An aspartate sits beside a patch of valine, leucine and alanine on the helical surface of the target, a RapZ C-terminal domain-containing protein from Actinomycetes. The starting design, a 64-residue minibinder, laid two helices across this site. All structures and outcomes here were predicted by computation, and none was tested in the laboratory.

Target sequence: MSRLIEVSSFGFGHDPAPAAHDVRDLRPFRDPHLSPEFRHMTAKDLKVRRTVMATPGVVNLVVSVLASVDAYLDAEYEGPVRIAVGCTGGRHRAPTVAIALHAVMSGFVDTARDMHPSLGALGVSYLGRGLSVSLSHRDIDKPVIQR

Starting binder: SRLEDLEALAALFLRLRKSKSGRRFVDRVFQRLFDDDDDDGDDDERFDRAYRTITRRIEELRRR

The two are predicted to dock like this:
């Protein structure tokens, strides 16, 4: 039987956080947009994802979200577990973490490892779990110079 | 590869040892990987067992 996990990313600069059981604010972590080479890129590019995942504290945040999901899966509530992660623009940090959570919990080990070795290792632990994970990015395609 | 993934996992486990919540997460990851729900001992003892099991598996794979 498959439990549904819904992972979404968003930008606080665009609209309020979507409704979710766990909402994480990624604005305290270093913004890759401050580097000129990433200004016109998004988390769709692996180079952006690797840079975000190498930022101090980000792997630990991913671990903490995974623990949060385990808590909701253990609860009497049996509906979809909803996780939302946000940063200012919703283009770099939040979509990266959402992609990482999706890859890890889906057991997509190669995808997770490409972003960070710890994510590959975590993904192995989800093989055979049978979780159904959805992923959406509310603001990833919005213009860089407009928030 | 499986060896690379287990080596990364061992490194992650050591980083997570520092806090009680990290050690609990390690225990859940270990239970998933090895289908082991032996919860004898305190958090430190369970961590040591998990780490030794991972390290042993790494050594076995390196011999191939």
């Amino acid at each position: 039987m498959s439990r549904l996990i819904e992972v979404s990313s968003f930008g606080f600069g665009h609209d309020p956080a979507p409704a979710a059981h766990d909402v994480r604010d990624l604005r305290p972590f270093r913004d890759p947009h401050l580097s000129p080479e990433f200004r016109h890129m998004t988390a769709k590019d692996l180079k952006v994802r690797r840079t975000v995942m190498a930022t101090p504290g980000v792997v630990n945040l991913v671990v903490s979200v995974l623990a949060s999901v385990d808590a909701y899966l253990d609860a009497e509530y049996e509906g979809p577990v909803r996780i939302a992660v946000g940063c200012t623009g919703g283009r770099h940090r939040a979509p990266t973490v959402a992609i990482a959570l999706h890859a890890v919990m889906s057991g997509f080990v190669d995808t997770a490892r490409d972003m960070h070795p710890s994510l590959g290792a975590l993904g192995v632990s989800y093989l055979g779990r049978g979780l159904s994970v959805s992923l959406s990015h509310r603001d990833i395609d919005k213009p860089v110079i407009q928030r | 590869s499986r060896l690379e993934d287990l080596e990364a996992l061992a490194a992650l486990f050591l980083r997570l040892r520092k806090s009680k919540s990290g050690r609990r997460f390690v225990d859940r990851v270990f239970q998933r990987l090895f289908d082991d729900d032996d919860d004898d001992g305190d958090d430190d003892e369970r961590f040591d067992r998990a780490y030794r099991t991972i390290t042993r598996r790494i050594e076995e794979l390196r011999r191939r």

Each step made one swap in the best design so far and was judged against that design.

## Step 1: R15→Y

Here is what R15→Y did to this binder: it lowered predicted affinity. In binder helix 1, R15 had hydrogen-bonded to target N60. With tyrosine, no reliable pose emerged, perhaps because a rigid ring could not reproduce that bond.

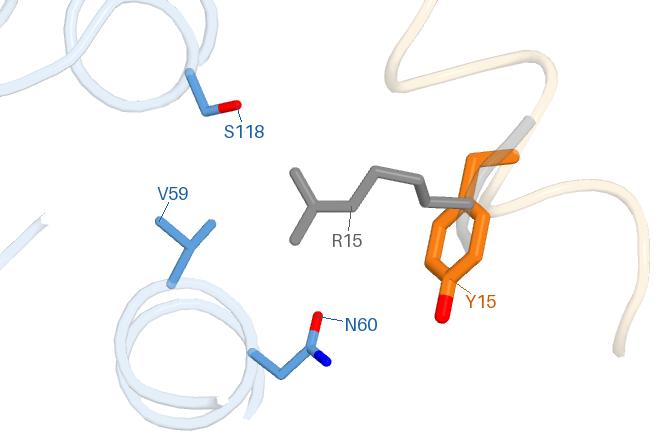
R15→Y, with the old side chain gray, the new one orange, and target V59, N60 and S118 blue. In every panel, a dashed line is a polar contact in that particular model; some don't hold up in repeat predictions, and the text doesn't count them.

## Step 2: R32→S

What R32→S did to modelled binding was weaken it. R32, in binder helix 2, had formed a salt bridge with target D70 and rested against target Y126 and R129. Serine, probably too short for these contacts, left the binding geometry uncertain.

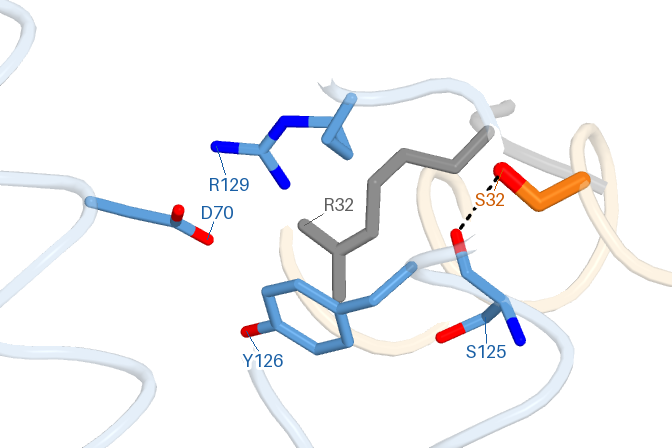
R32→S near target D70, S125, Y126 and R129.

## Step 3: D5→E

For predicted binding, D5→E was harmful. D5, in binder helix 1, had paired with target R113 and touched target V124. Glutamate kept the charge but gave no dependable pose, suggesting that length mattered.

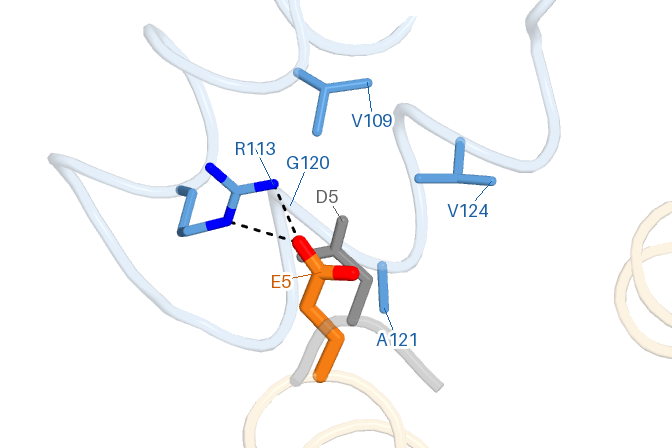
D5→E beside target V109, R113, G120, A121 and V124.

## Step 4: A8→R

In terms of computed binding, A8→R was a setback. A8, in binder helix 1, had sat against target P117. The variant could not be placed reliably; arginine may have crowded this spot or been repelled by target R113.

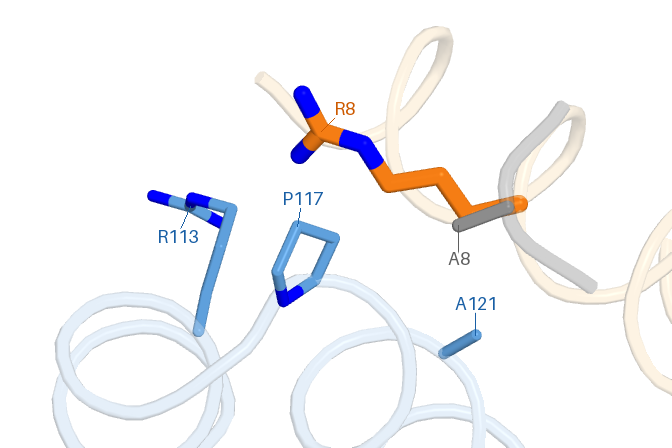
A8→R with target R113, P117 and A121.

## Step 5: R32→E

The R32→E swap compromised predicted affinity. It put a negative charge where arginine had paired with the negative target D70. Repulsion was a plausible cause, though the new contacts were unresolved.

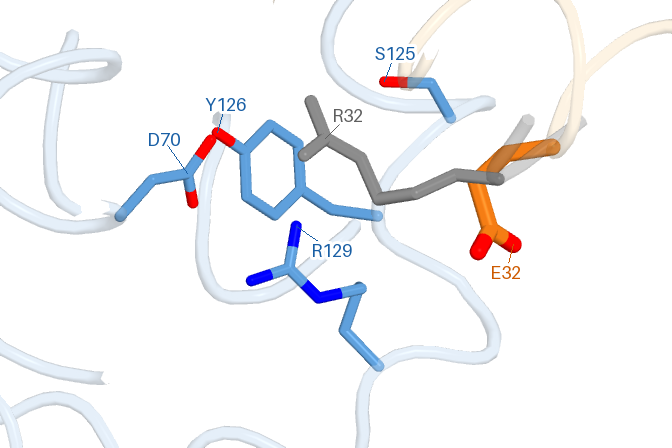
R32→E alongside target D70, S125, Y126 and R129.

## Step 6: R15→L

R15→L lowered the binder's expected affinity. Leucine's side chain could not replace the hydrogen bond to target N60, and no clear pose emerged. Together with the tyrosine result, this suggested a preference for a long, flexible polar residue.

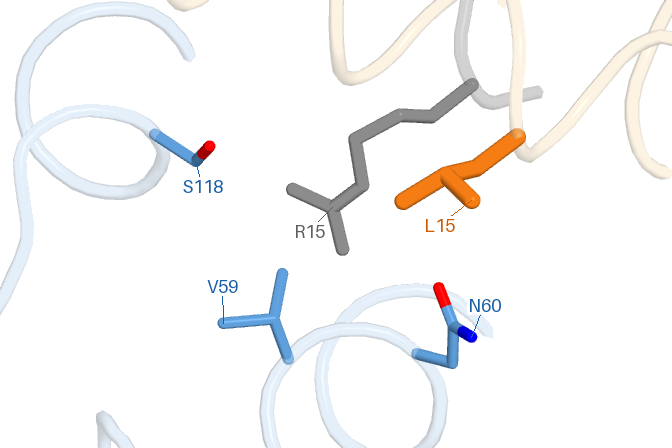
R15→L near target V59, N60 and S118.

## Step 7: R28→A

The predicted effect of R28→A was to weaken binding. From binder helix 2, R28 had made salt bridges with target D70 and D74. Alanine left the pose uncertain, probably because it offered these acids no partner.

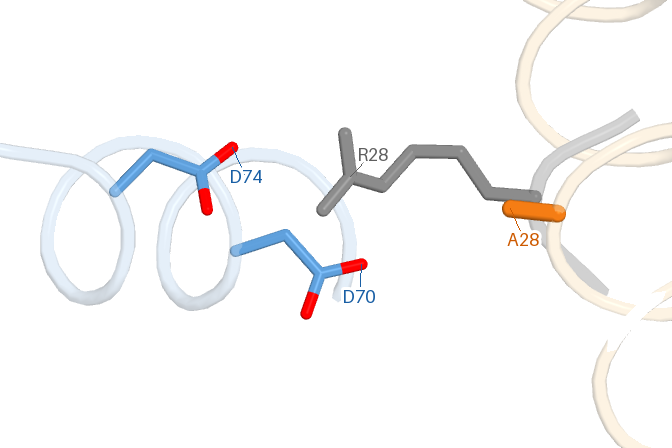
R28→A beside target D70 and D74.

## Step 8: R32→H

For modelled binding, R32→H was detrimental, and its contacts could not be assigned. Histidine is shorter than arginine and mostly neutral. Like serine and glutamate, it presumably could not sustain the salt bridge to target D70.

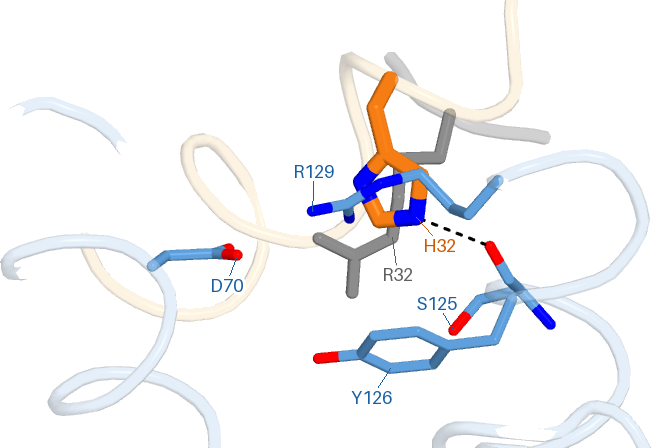
R32→H with target D70, S125, Y126 and R129.

## Step 9: L33→F

In predicted binding, L33→F fell behind the starting design, still the best so far. L33, in binder helix 2, had leaned on target V124 and S125. Phenylalanine yielded no trustworthy pose; its ring may have been too bulky.

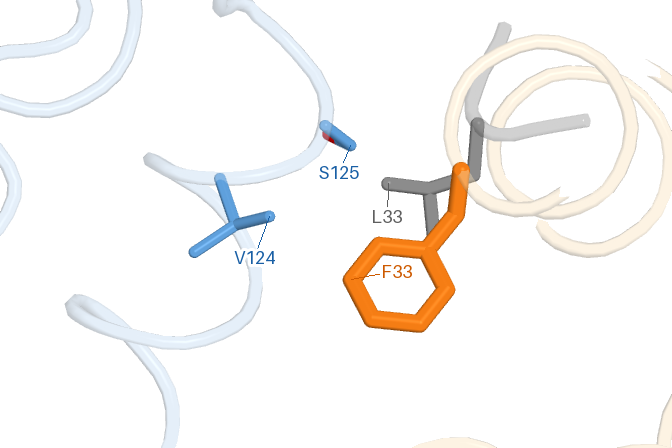
L33→F next to target V124 and S125.

## Step 10: F25→Y

The F25→Y swap boosted predicted affinity and was carried forward. In binder helix 2, F25 had covered target V63, L66, A67 and L122. Tyrosine retained all but L122, while binder R32 gained a hydrogen bond to target S125. The added hydroxyl had no evident partner, so the benefit may have come from a shift in how the helix sat.

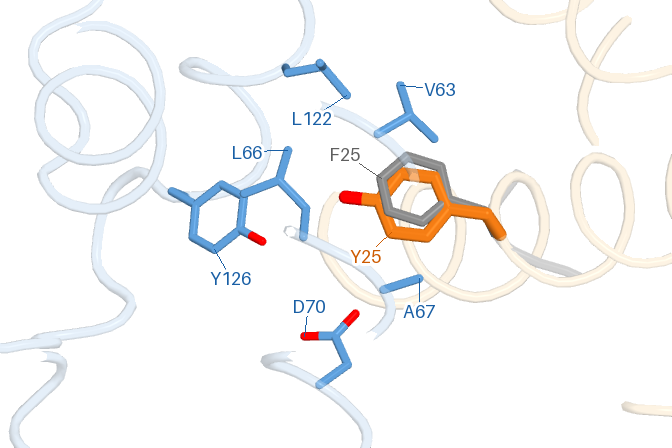
F25→Y among target V63, L66, A67, D70, L122 and Y126.

## Step 11: D5→N

Here is what D5→N did: it sharply lowered predicted affinity, leaving no reliable pose. Asparagine is about the size of aspartate but lacks the charge that had paired with target R113. Read alongside D5→E, this suggested that both charge and length counted.

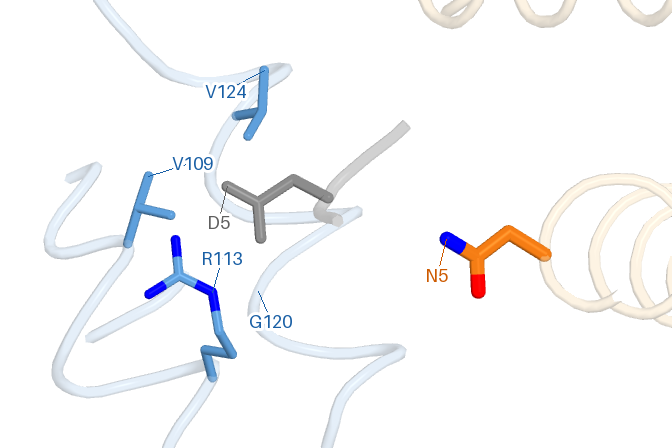
D5→N, laid onto the earlier design's pose, with target V109, R113, G120 and V124.

## Step 12: S1→I

What S1→I did to modelled binding was strengthen it, and the swap was kept. At the binder's N-terminus, serine had only grazed target R113, whereas isoleucine made a hydrophobic contact with target V124. Binder E4 also gained a salt bridge to target R113. These gains apparently outweighed binder R2 approaching that same positive residue and binder R32 losing its hydrogen bond to the backbone of target S125.

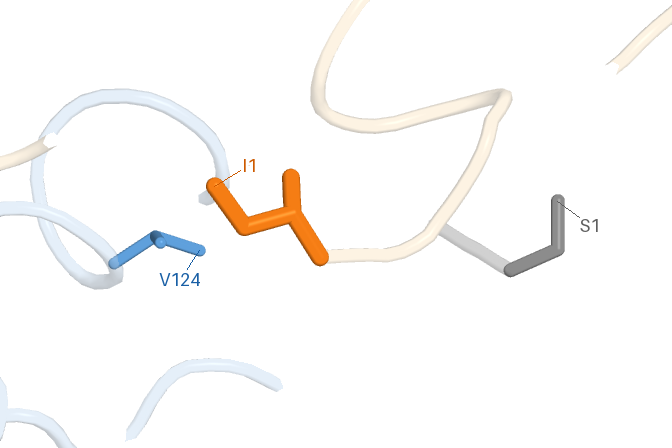
S1→I near target V124, with the old binder laid onto the new pose.

## Step 13: Y25→S

For computed binding, Y25→S was harmful. Tyrosine had lain across target V63, L66 and A67, but serine merely brushed V63 and A67. A hydroxyl without the ring seemed a poor match for this nonpolar surface.

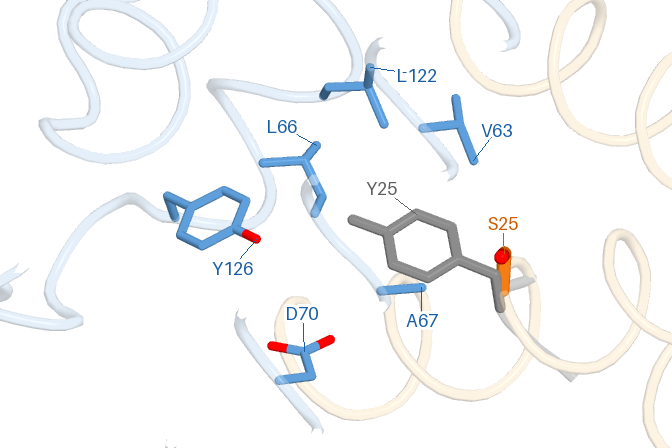
Y25→S with target V63, L66, A67, D70, L122 and Y126.

## Step 14: L33→N

In terms of predicted binding, L33→N was a move backward. It traded leucine's packing against target V124 and S125 for a hydrogen bond to the S125 backbone and contact with target R129. Meanwhile, binder R32 lost its salt bridge to target D70 and its packing against S125. The new bond probably did not repay those losses.

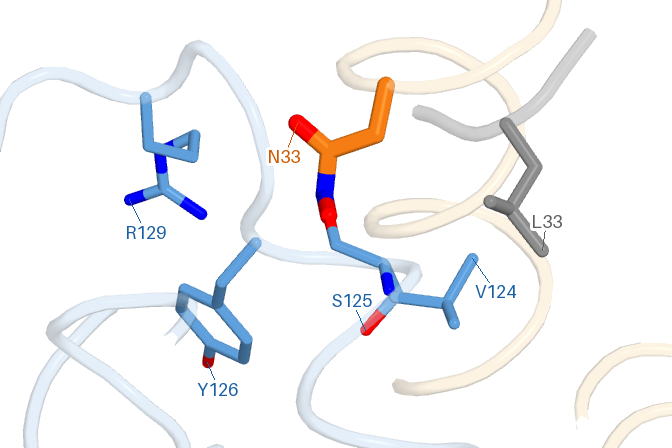
L33→N beside target V124, S125, Y126 and R129.

## Step 15: D27→V

The D27→V swap increased predicted affinity and was retained. Neither residue at this position in binder helix 2 touched the target consistently. Elsewhere, binder I1 and D5 lost contact with target V124, as did binder L9 with target A121. The contacts did not explain the gain.

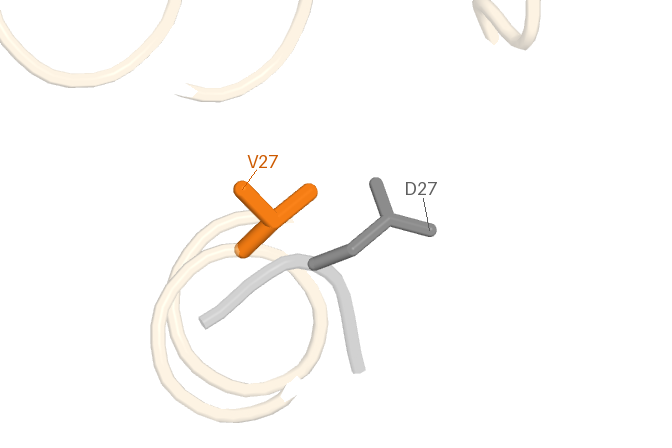
D27→V, with no target residue close enough to be drawn.

## Step 16: L12→W

L12→W greatly lowered the binder's expected affinity. L12, in binder helix 1, had nestled against target L122. Tryptophan is also hydrophobic, but gave no convincing pose, possibly because its large ring system did not fit.

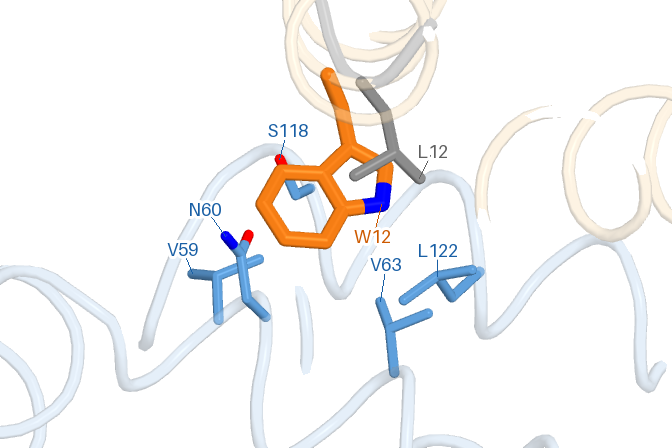
L12→W, laid onto the earlier design's pose, with target V59, N60, V63, S118 and L122.

## Step 17: L12→A

The modelled effect of L12→A was to weaken binding severely, with the pose again uncertain. Alanine was probably too short to reach target L122. Large losses with both a bigger and a smaller residue suggested a close fit around leucine.

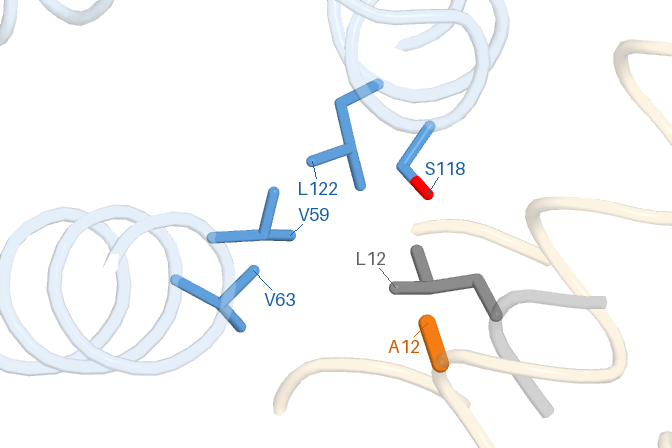
L12→A near target V59, V63, S118 and L122.

## Step 18: L33→A

For predicted binding, L33→A was highly beneficial, and it was adopted. Alanine still touched target S125 but no longer V124. Binder I1 and D5 regained target V124, and binder L9 regained target A121, although binder R15 stopped packing against target N60. Since phenylalanine and asparagine had both fared worse than leucine, a small nonpolar residue may have let the helices settle more favorably.

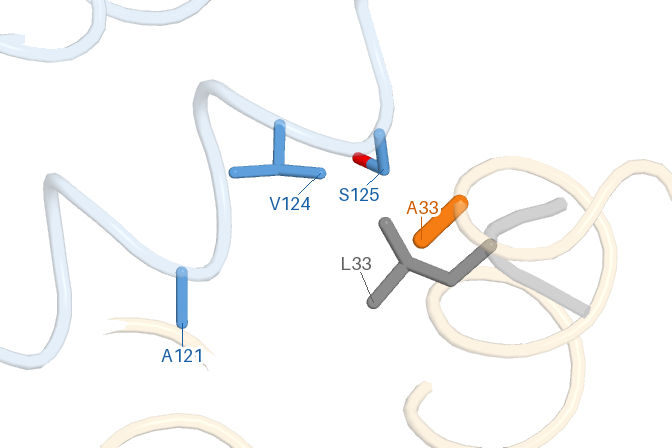
L33→A with target A121, V124 and S125.

## What the predictions favored

The best design overall carried S1→I, F25→Y, D27→V and L33→A, and was predicted to bind far better than the start, with a confidently modelled interface.

Final binder: IRLEDLEALAALFLRLRKSKSGRRYVVRVFQRAFDDDDDDGDDDERFDRAYRTITRRIEELRRR

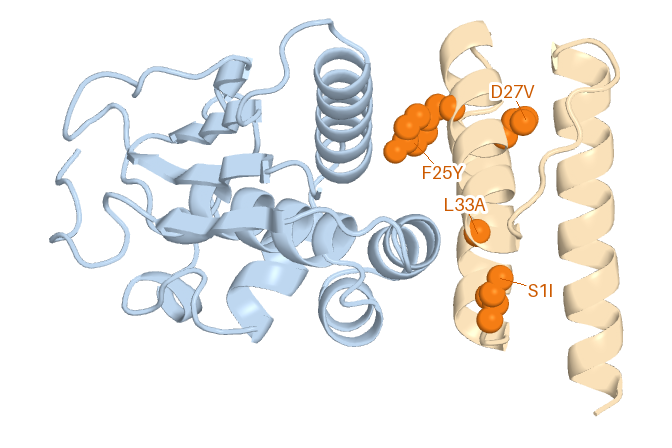
The whole final complex, with the target pale blue, the binder pale orange, and side chains that differ from the start as orange spheres.

The predictions favored a closely fitted hydrophobic center. On the binder, that meant leucine at 12 against target L122, tyrosine at 25 over target V63, A67 and, in the final model, L122, and alanines at 8 and 33 against target P117 and S125. Isoleucine at 1 added contact with target V124, while valine at 27 was favored without any steady contact.

Around this center, the models preferred specific polar partners: binder D5 for target R113, binder R15 for target N60, and binder R28 and R32 for target D70. They disfavored replacing those arginines, lengthening or neutralizing binder D5, stripping the ring from position 25, shrinking position 12, placing asparagine at 33, and adding bulk at 8, 12 or 33.